# Side-chain swaps in a nanobody modelled against a Streptomycetaceae cold-shock protein

The starting design is a 119-residue nanobody that sits across the strands of a cold-shock protein from Streptomycetaceae and reaches into the adjoining loops. All structures and effects here come from computed models, and none is measured.

Target sequence: MSYDNKAEGQVKWFNSEKGFGFIAQDSEPDKPLPDVFVHYSAIIVEPGKYRELVDGQRVRFLITRGQKGLQAEEVEPLSKPVQGAHHRH

Starting design: QVKLQESGGGLVQPGGSLRLSCASSVPLSNLISVGWYRQAPGKQRELVAGIVNGVYIQYADSVKGRFTISRDDAKNTVFLQMNSLTTEDTAVYYCNAVLVESFDSYDYWGQGTQVTVSS

Computed backbone of the complex, before any changes:
Amino acid sequence: MSYDNKAEGQVKWFNSEKGFGFIAQDSEPDKPLPDVFVHYSAIIVEPGKYRELVDGQRVRFLITRGQKGLQAEEVEPLSKPVQGAHHRH
Amino acid sequence: QVKLQESGGGLVQPGGSLRLSCASSVPLSNLISVGWYRQAPGKQRELVAGIVNGVYIQYADSVKGRFTISRDDAKNTVFLQMNSLTTEDTAVYYCNAVLVESFDSYDYWGQGTQVTVSS
Repeated sequence: MSYDNKAEGQVKWFNSEKGFGFIAQDSEPDKPLPDVFVHYSAIIVEPGKYRELVDGQRVRFLITRGQKGLQAEEVEPLSKPVQGAHHRH
Repeated sequence: QVKLQESGGGLVQPGGSLRLSCASSVPLSNLISVGWYRQAPGKQRELVAGIVNGVYIQYADSVKGRFTISRDDAKNTVFLQMNSLTTEDTAVYYCNAVLVESFDSYDYWGQGTQVTVSS
């Protein structure tokens, strides 16, 4: 049973070489929420796909407290990158 | 500004060991990522080992089991212990750190230290 308290947001940036980035949470303009760290190991991908994100990609995720602040887990991409694109280069 | 100073490179025979150090001008807890890259002549720079967010440790496949990254937060220093060296480990080794401010990332690099493995 999945948790219904998942957050949604947009990838602010993701460095594929280093395997991490930050997600900007959806929020009201006058009630900003902190950006959330994401490591590639938390990304849910289909078999055979790279564990990576693209800047601006919509995502759904769980928020936990990591060593340096908020951290995303079970990150589910809600939009797909362009077929054949490699953002590591 | 983050300044990084590598040391510990040199000439060593195959099968030997070296320990590289990287001193940081800021506490390591301020950095989201610290690690080591290397570049051999005619090759692109590659990740050797890294620590991300204080807990995620990664190694290139070619060095797993032979190299160990570690850190000493009291001395603001990152280490790379390199064992069972082969000639294919010959390269300039660079310390890298990533600082995140306002959730934007900034890369900092050391000057590099030469490691030469030859008989």

Residues are numbered sequentially along each chain, without an antibody numbering scheme.

The binder's CDR1 lays I32 and S33 on the target's F20, while the backbone at S29 and L31 hydrogen-bonds to the target's K68. From CDR2, V52, N53 and Y56 gather around the target's F37. CDR3 covers the target's W13, F20 and F22, and its D104 and D107 form salt bridges with K12 and K18 respectively. Every swap below is made in the binder and compared with the running best, initially this design.

Trial 1. S105F seems to leave predicted affinity intact. In CDR3, serine already rests against the target's W13, and phenylalanine keeps that contact while reaching N15. Elsewhere the binder's R45 gains a salt bridge with the target's E17, and its Q58 a hydrogen bond to H39. These additions bring no evident benefit, and serine stays.

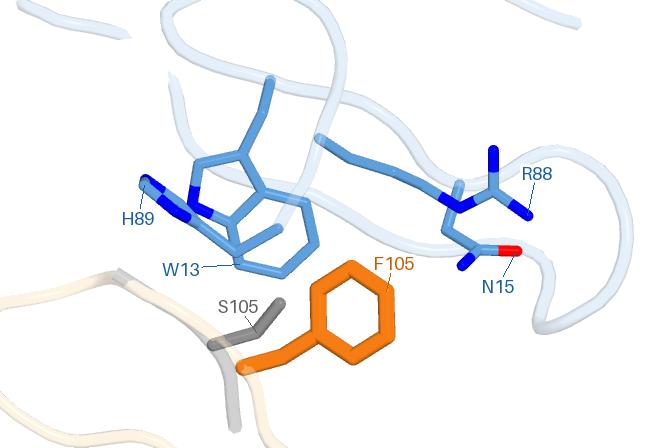
S105F beside the target's W13, N15, R88 and H89, with the old side chain gray, the new one orange and target residues blue. Each close-up shows one of several predicted models, with close polar atoms joined by dashes; the text goes by what most predictions agree on, which may be fewer bonds.

Trial 2. If N53G is applied to the binder, binding is expected to go down. This CDR2 asparagine touches the target's F37 and K68 and hydrogen-bonds to Q71. Glycine has no side chain for these tasks and may also loosen the loop. The variant cannot be placed reliably and is set aside.

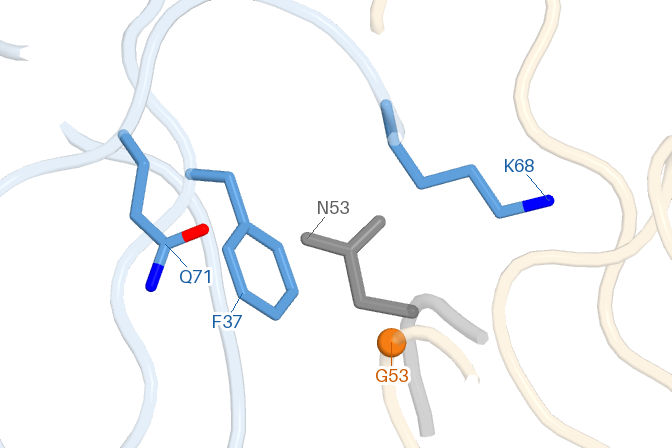
N53G with the target's F37, K68 and Q71.

Trial 3. The S105R variant, modelled with the target, is seemingly no different as a binder. Arginine lies against the target's W13, as serine does. The binder's L47 picks up the target's E17, while its F103 loses K12. Position 105 appears to tolerate very different side chains, and the running best is unchanged.

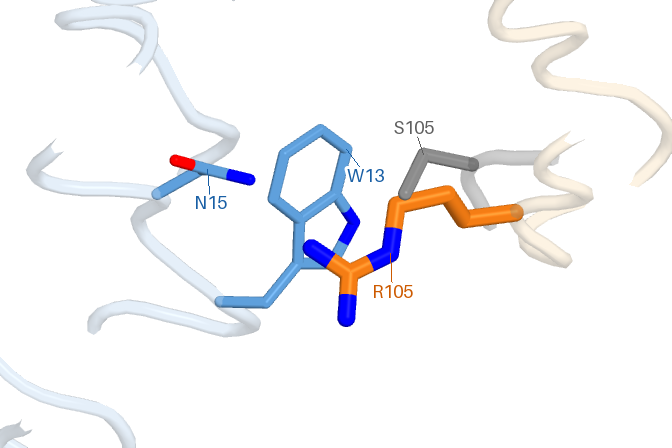
S105R with the target's W13 and N15.

Trial 4. The V98L variant's predicted grip on the target is looser than before. Valine in CDR3 fits against the target's K18 and F20. Leucine is also hydrophobic but longer and differently branched, so the space may favor a compact residue. With no dependable model of the new complex, that remains an inference. Valine is kept.

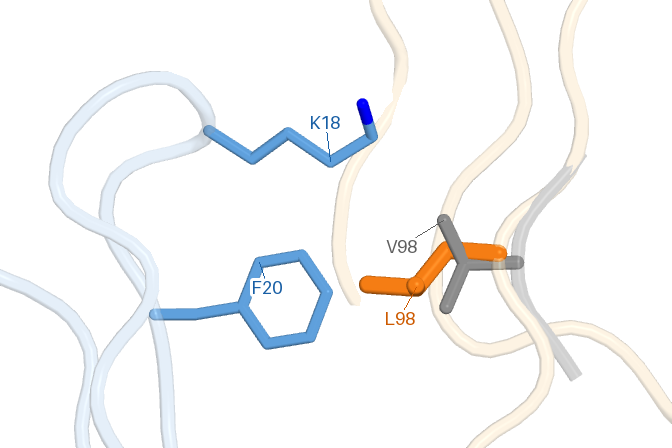
V98L, laid onto the earlier design's pose, with the target's K18 and F20.

Trial 5. Our model suggests that Q58N together with V100P hinders recognition of the target. Q58 in CDR2 only grazes the target's E17, K18, H39 and Y40, whereas V100 in CDR3 rests on W13 and F22. Proline could distort that loop, but the variant's placement is uncertain and neither swap is isolated. Both are dropped.

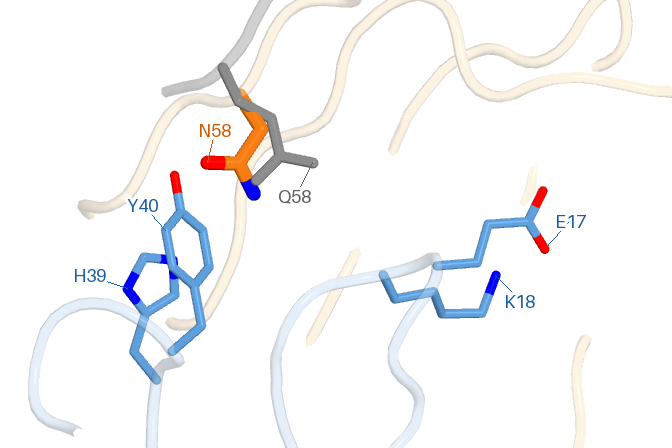
Q58N with the target's E17, K18, H39 and Y40.

Trial 6. Consider Y56L with F103M, a pair predicted to worsen binding. Y56 in CDR2 meets the target's F37 and H39 and hydrogen-bonds to Q71, while F103 in CDR3 lies against K12 and D35. The pair removes both rings and the tyrosine hydroxyl, and no trustworthy arrangement emerges. Either swap could be responsible, and neither is retained.

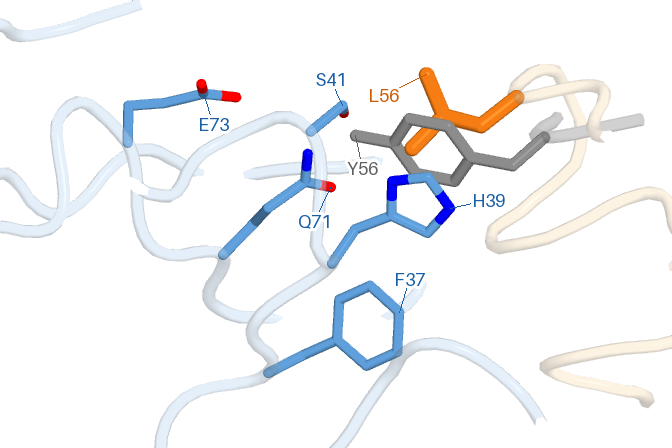
Y56L with the target's F37, H39, S41, Q71 and E73.

Trial 7. S29V with L31N seems to diminish predicted affinity sharply. Both CDR1 positions originally hydrogen-bond to the target's K68 through their backbone, so the contacts do not directly explain the result. New side chains might reshape the loop that presents those atoms, but the modelled complex is too uncertain to tell. The pair is discarded.

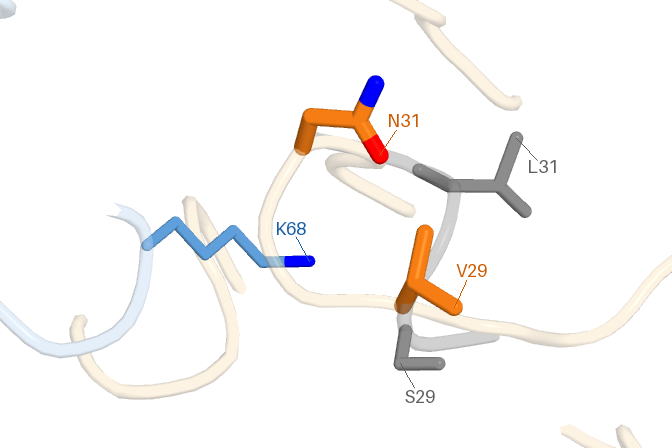
S29V and L31N, laid onto the earlier design's pose, with the target's K68.

Trial 8. If I32Y is applied, binding is predicted to go up. Isoleucine in CDR1 touches the target's F20 and F37, and tyrosine keeps these while extending to F22 and K68. A broad ring probably covers this cluster of phenylalanines more fully and gives the lysine's hydrocarbon stem a surface to lean on. The variant becomes the running best.

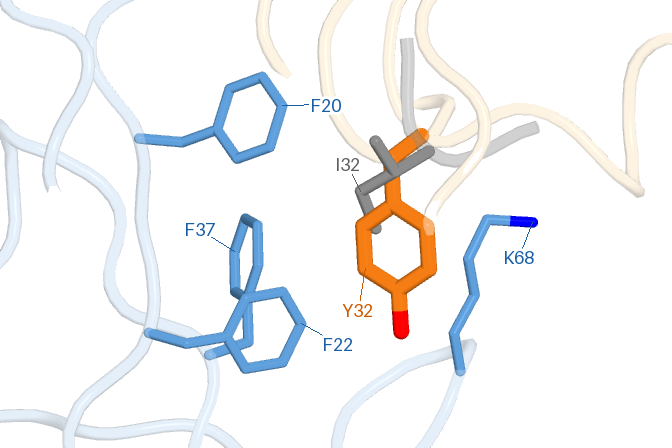
I32Y with the target's F20, F22, F37 and K68.

Trial 9. The Y32D variant is, in the model, a much weaker binder. A short, charged side chain replaces the ring that spans the target's F20, F22, F37 and K68, and the binder finds no convincing position. Aromatic faces offer a carboxylate little in return for the water it would shed, which plausibly explains the loss. Tyrosine stays.

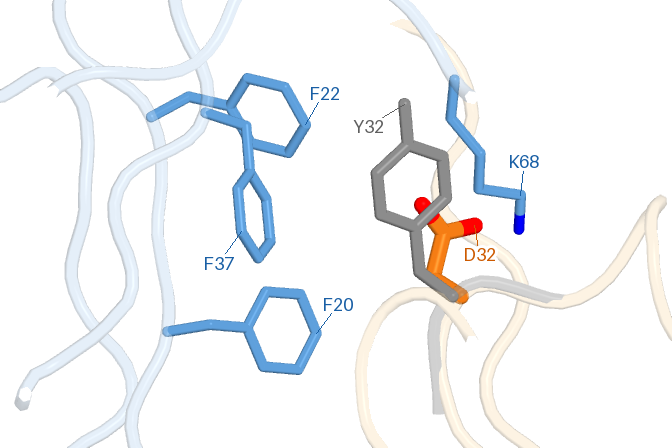
Y32D with the target's F20, F22, F37 and K68.

Trial 10. With V52N and D104M, the computed grip is far looser than before. V52 in CDR2 now lies against the target's F20, F37 and H39, and D104 in CDR3 pairs with K12. One swap puts a polar amide on an aromatic patch and the other removes a salt bridge's negative charge. Their shares cannot be separated, the complex is poorly defined, and both are dropped.

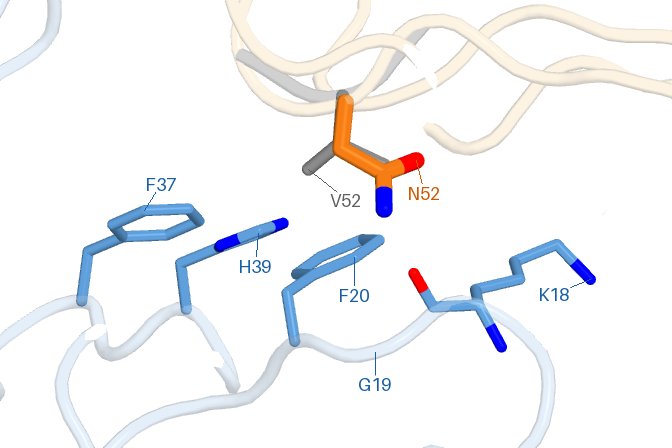
V52N, laid onto the earlier design's pose, with the target's K18, G19, F20, F37 and H39.

Trial 11. Our model suggests that F103Y with S105P greatly enhances recognition of the target. In the running best, F103 touches the target's F22 and D35 and makes a backbone hydrogen bond to W13. Tyrosine preserves all this and adds P34. Proline takes over serine's contact with W13, where its ring suits the flat indole, and may also stiffen CDR3. Neither swap is tested alone, so the credit belongs to the pair, which joins Y32 in the running best.

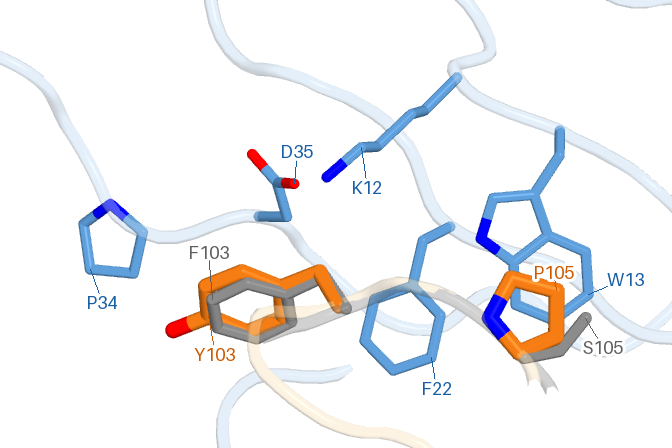
F103Y and S105P with the target's K12, W13, F22, P34 and D35.

Trial 12. Consider S102R, which is predicted to leave binding about the same. This CDR3 position hydrogen-bonds to the target's K12 through its backbone with either residue, so the side chain probably matters little. A new hydrogen bond from the binder's Y37 to the target's E17 makes no clear difference. Serine is retained.

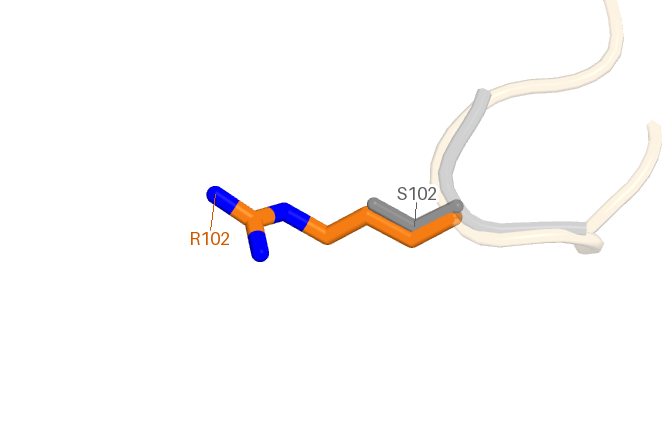
S102R, with no target residue close enough to be drawn.

Trial 13. Y32D, now tried alongside Y103 and P105, seems to diminish predicted affinity severely. Aspartate keeps contact with the target's K68 and forms a salt bridge to it, but gives up F20, F22 and F37. The binder's S29 also loses its backbone bond to K68. The charge pair apparently cannot replace aromatic coverage, and Y32 remains.

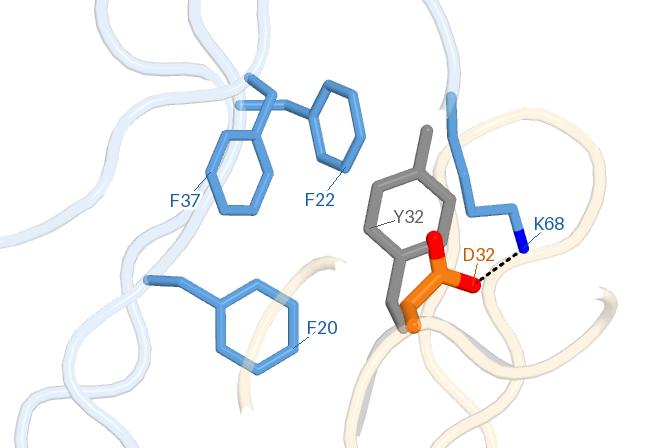
Y32D with the target's F20, F22, F37 and K68.

Trial 14. If Y56T is applied, binding is expected to fall steeply. Threonine still touches the target's H39 but loses tyrosine's hydrogen bond to Q71, presumably for lack of reach. The binder's Y32 also parts from the target's F20. Its Q58 trades a hydrogen bond to the target's E17 backbone for bonds to H39 and the K18 backbone. The long tyrosine may help seat the wider interface, and it is kept.

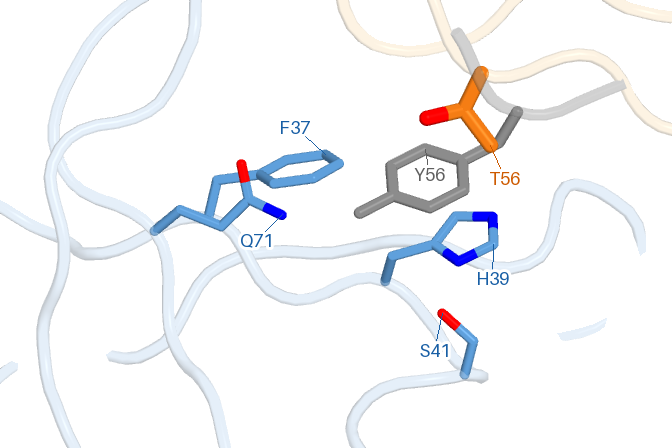
Y56T with the target's F37, H39, S41 and Q71.

Trial 15. The S33F variant, modelled with the target, is seemingly a stronger binder. Serine in CDR1 touches only the target's F20, whereas phenylalanine also lies along K18, probably burying more nonpolar surface. The binder's Y37 and N96 gain hydrogen bonds to the target's E17 and K18 respectively, although its N53 loses the bond to Q71. F33 enters the running best.

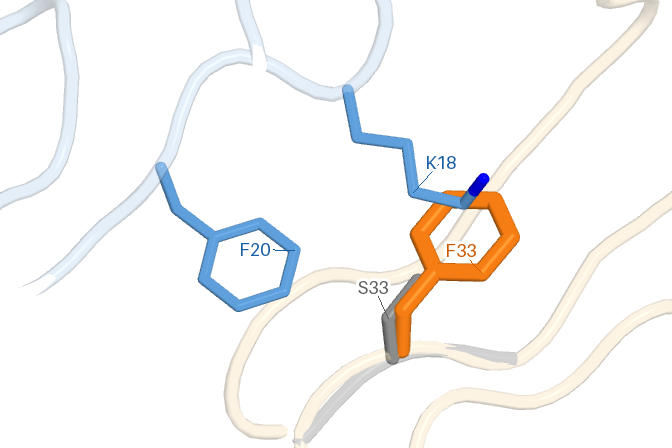
S33F with the target's K18 and F20.

Trial 16. The Q58R variant's predicted grip is no tighter or looser than before. Arginine preserves glutamine's hydrogen bond to the target's E17 backbone and adds contact with K18. No salt bridge to E17 appears, and the nearby like charge may offset the extra contact. Glutamine stays.

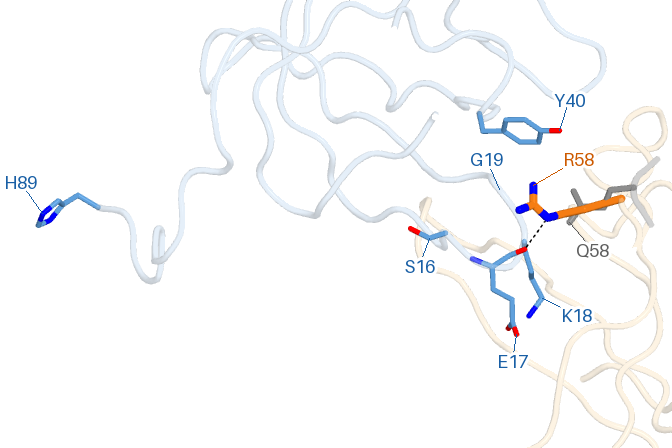
Q58R with the target's S16, E17, K18, G19, Y40 and H89.

Trial 17. Our model suggests that V52Q with Y103N strongly hinders recognition of the target. Glutamine hydrogen-bonds to the target's H39 and K18 backbone but abandons valine's contacts with F20 and F37. Asparagine keeps tyrosine's contacts with the target's W13, F22 and D35 and adds a hydrogen bond to D35, but loses P34. The binder's N53 gains a contact with the target's K68. The new polar bonds seem a poor trade for nonpolar contact, though neither swap can be singled out. Both are dropped.

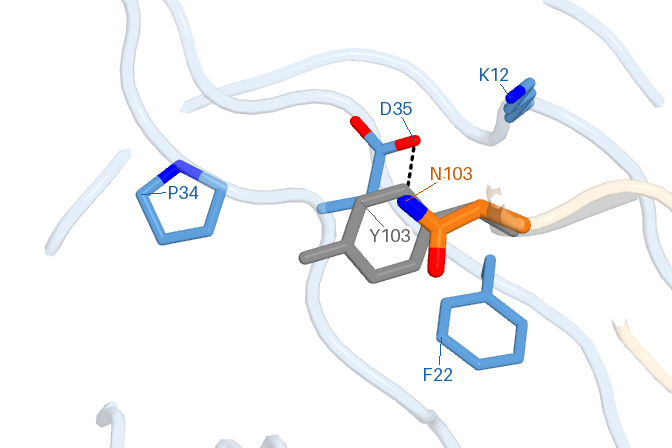
Y103N with the target's K12, F22, P34 and D35.

Trial 18. Consider F33D, which is predicted to worsen binding greatly. Aspartate still touches the target's F20 and replaces the ring's contact with K18 by a salt bridge. However, the binder's D107 loses its own bridge to K18, and its Y37 loses contacts with the target's E17 and K18, while its Q58 gains a bond to the K18 backbone. The new acid probably just competes for an already paired lysine while putting charge beside a ring. F33 is kept.

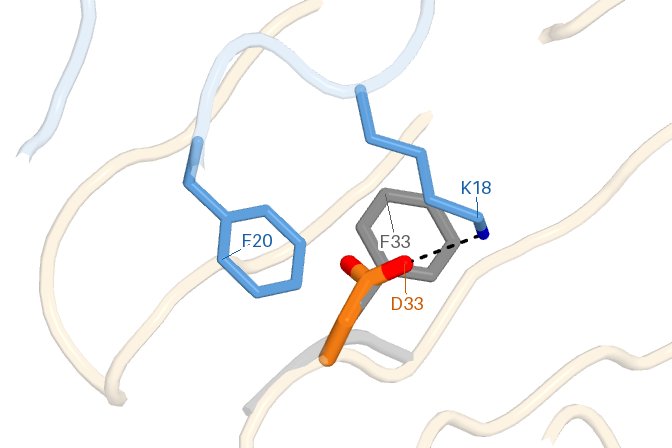
F33D with the target's K18 and F20.

The best design overall is that of trial 15, which carries I32Y, S33F, F103Y and S105P. It is predicted to bind far better than the start, and its interface is modelled with confidence.

Final design: QVKLQESGGGLVQPGGSLRLSCASSVPLSNLYFVGWYRQAPGKQRELVAGIVNGVYIQYADSVKGRFTISRDDAKNTVFLQMNSLTTEDTAVYYCNAVLVESYDPYDYWGQGTQVTVSS

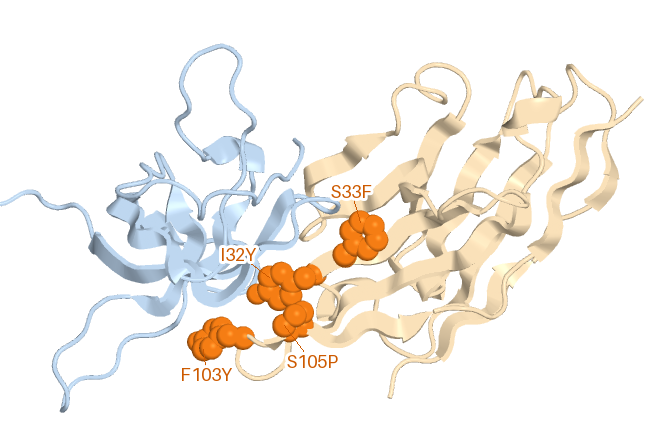
The final complex, with the target pale blue, the binder pale orange and side chains that differ from the start as orange spheres.

The predictions favor a binder that covers the target's exposed rings, W13, F20, F22 and F37, with aromatic and compact nonpolar side chains. The clearest individual evidence supports the binder's Y32 across the phenylalanines, F33 against F20 and K18, and Y56 reaching H39 and Q71. They also favor keeping valine at 98 and asparagine at 53. Support for the binder's V52, V100, Y103 and P105 comes from paired swaps and is less specific.

Around this core, the favored design meets the target's K12 and K18 with D104 and D107, and holds K68 through the CDR1 backbone and N53. Binder positions 58 and 102 accept arginine without predicted gain. The changes to avoid are acids at 32 or 33, even when they form salt bridges, a short side chain at 56, and polar replacements that uncover the target's aromatic face.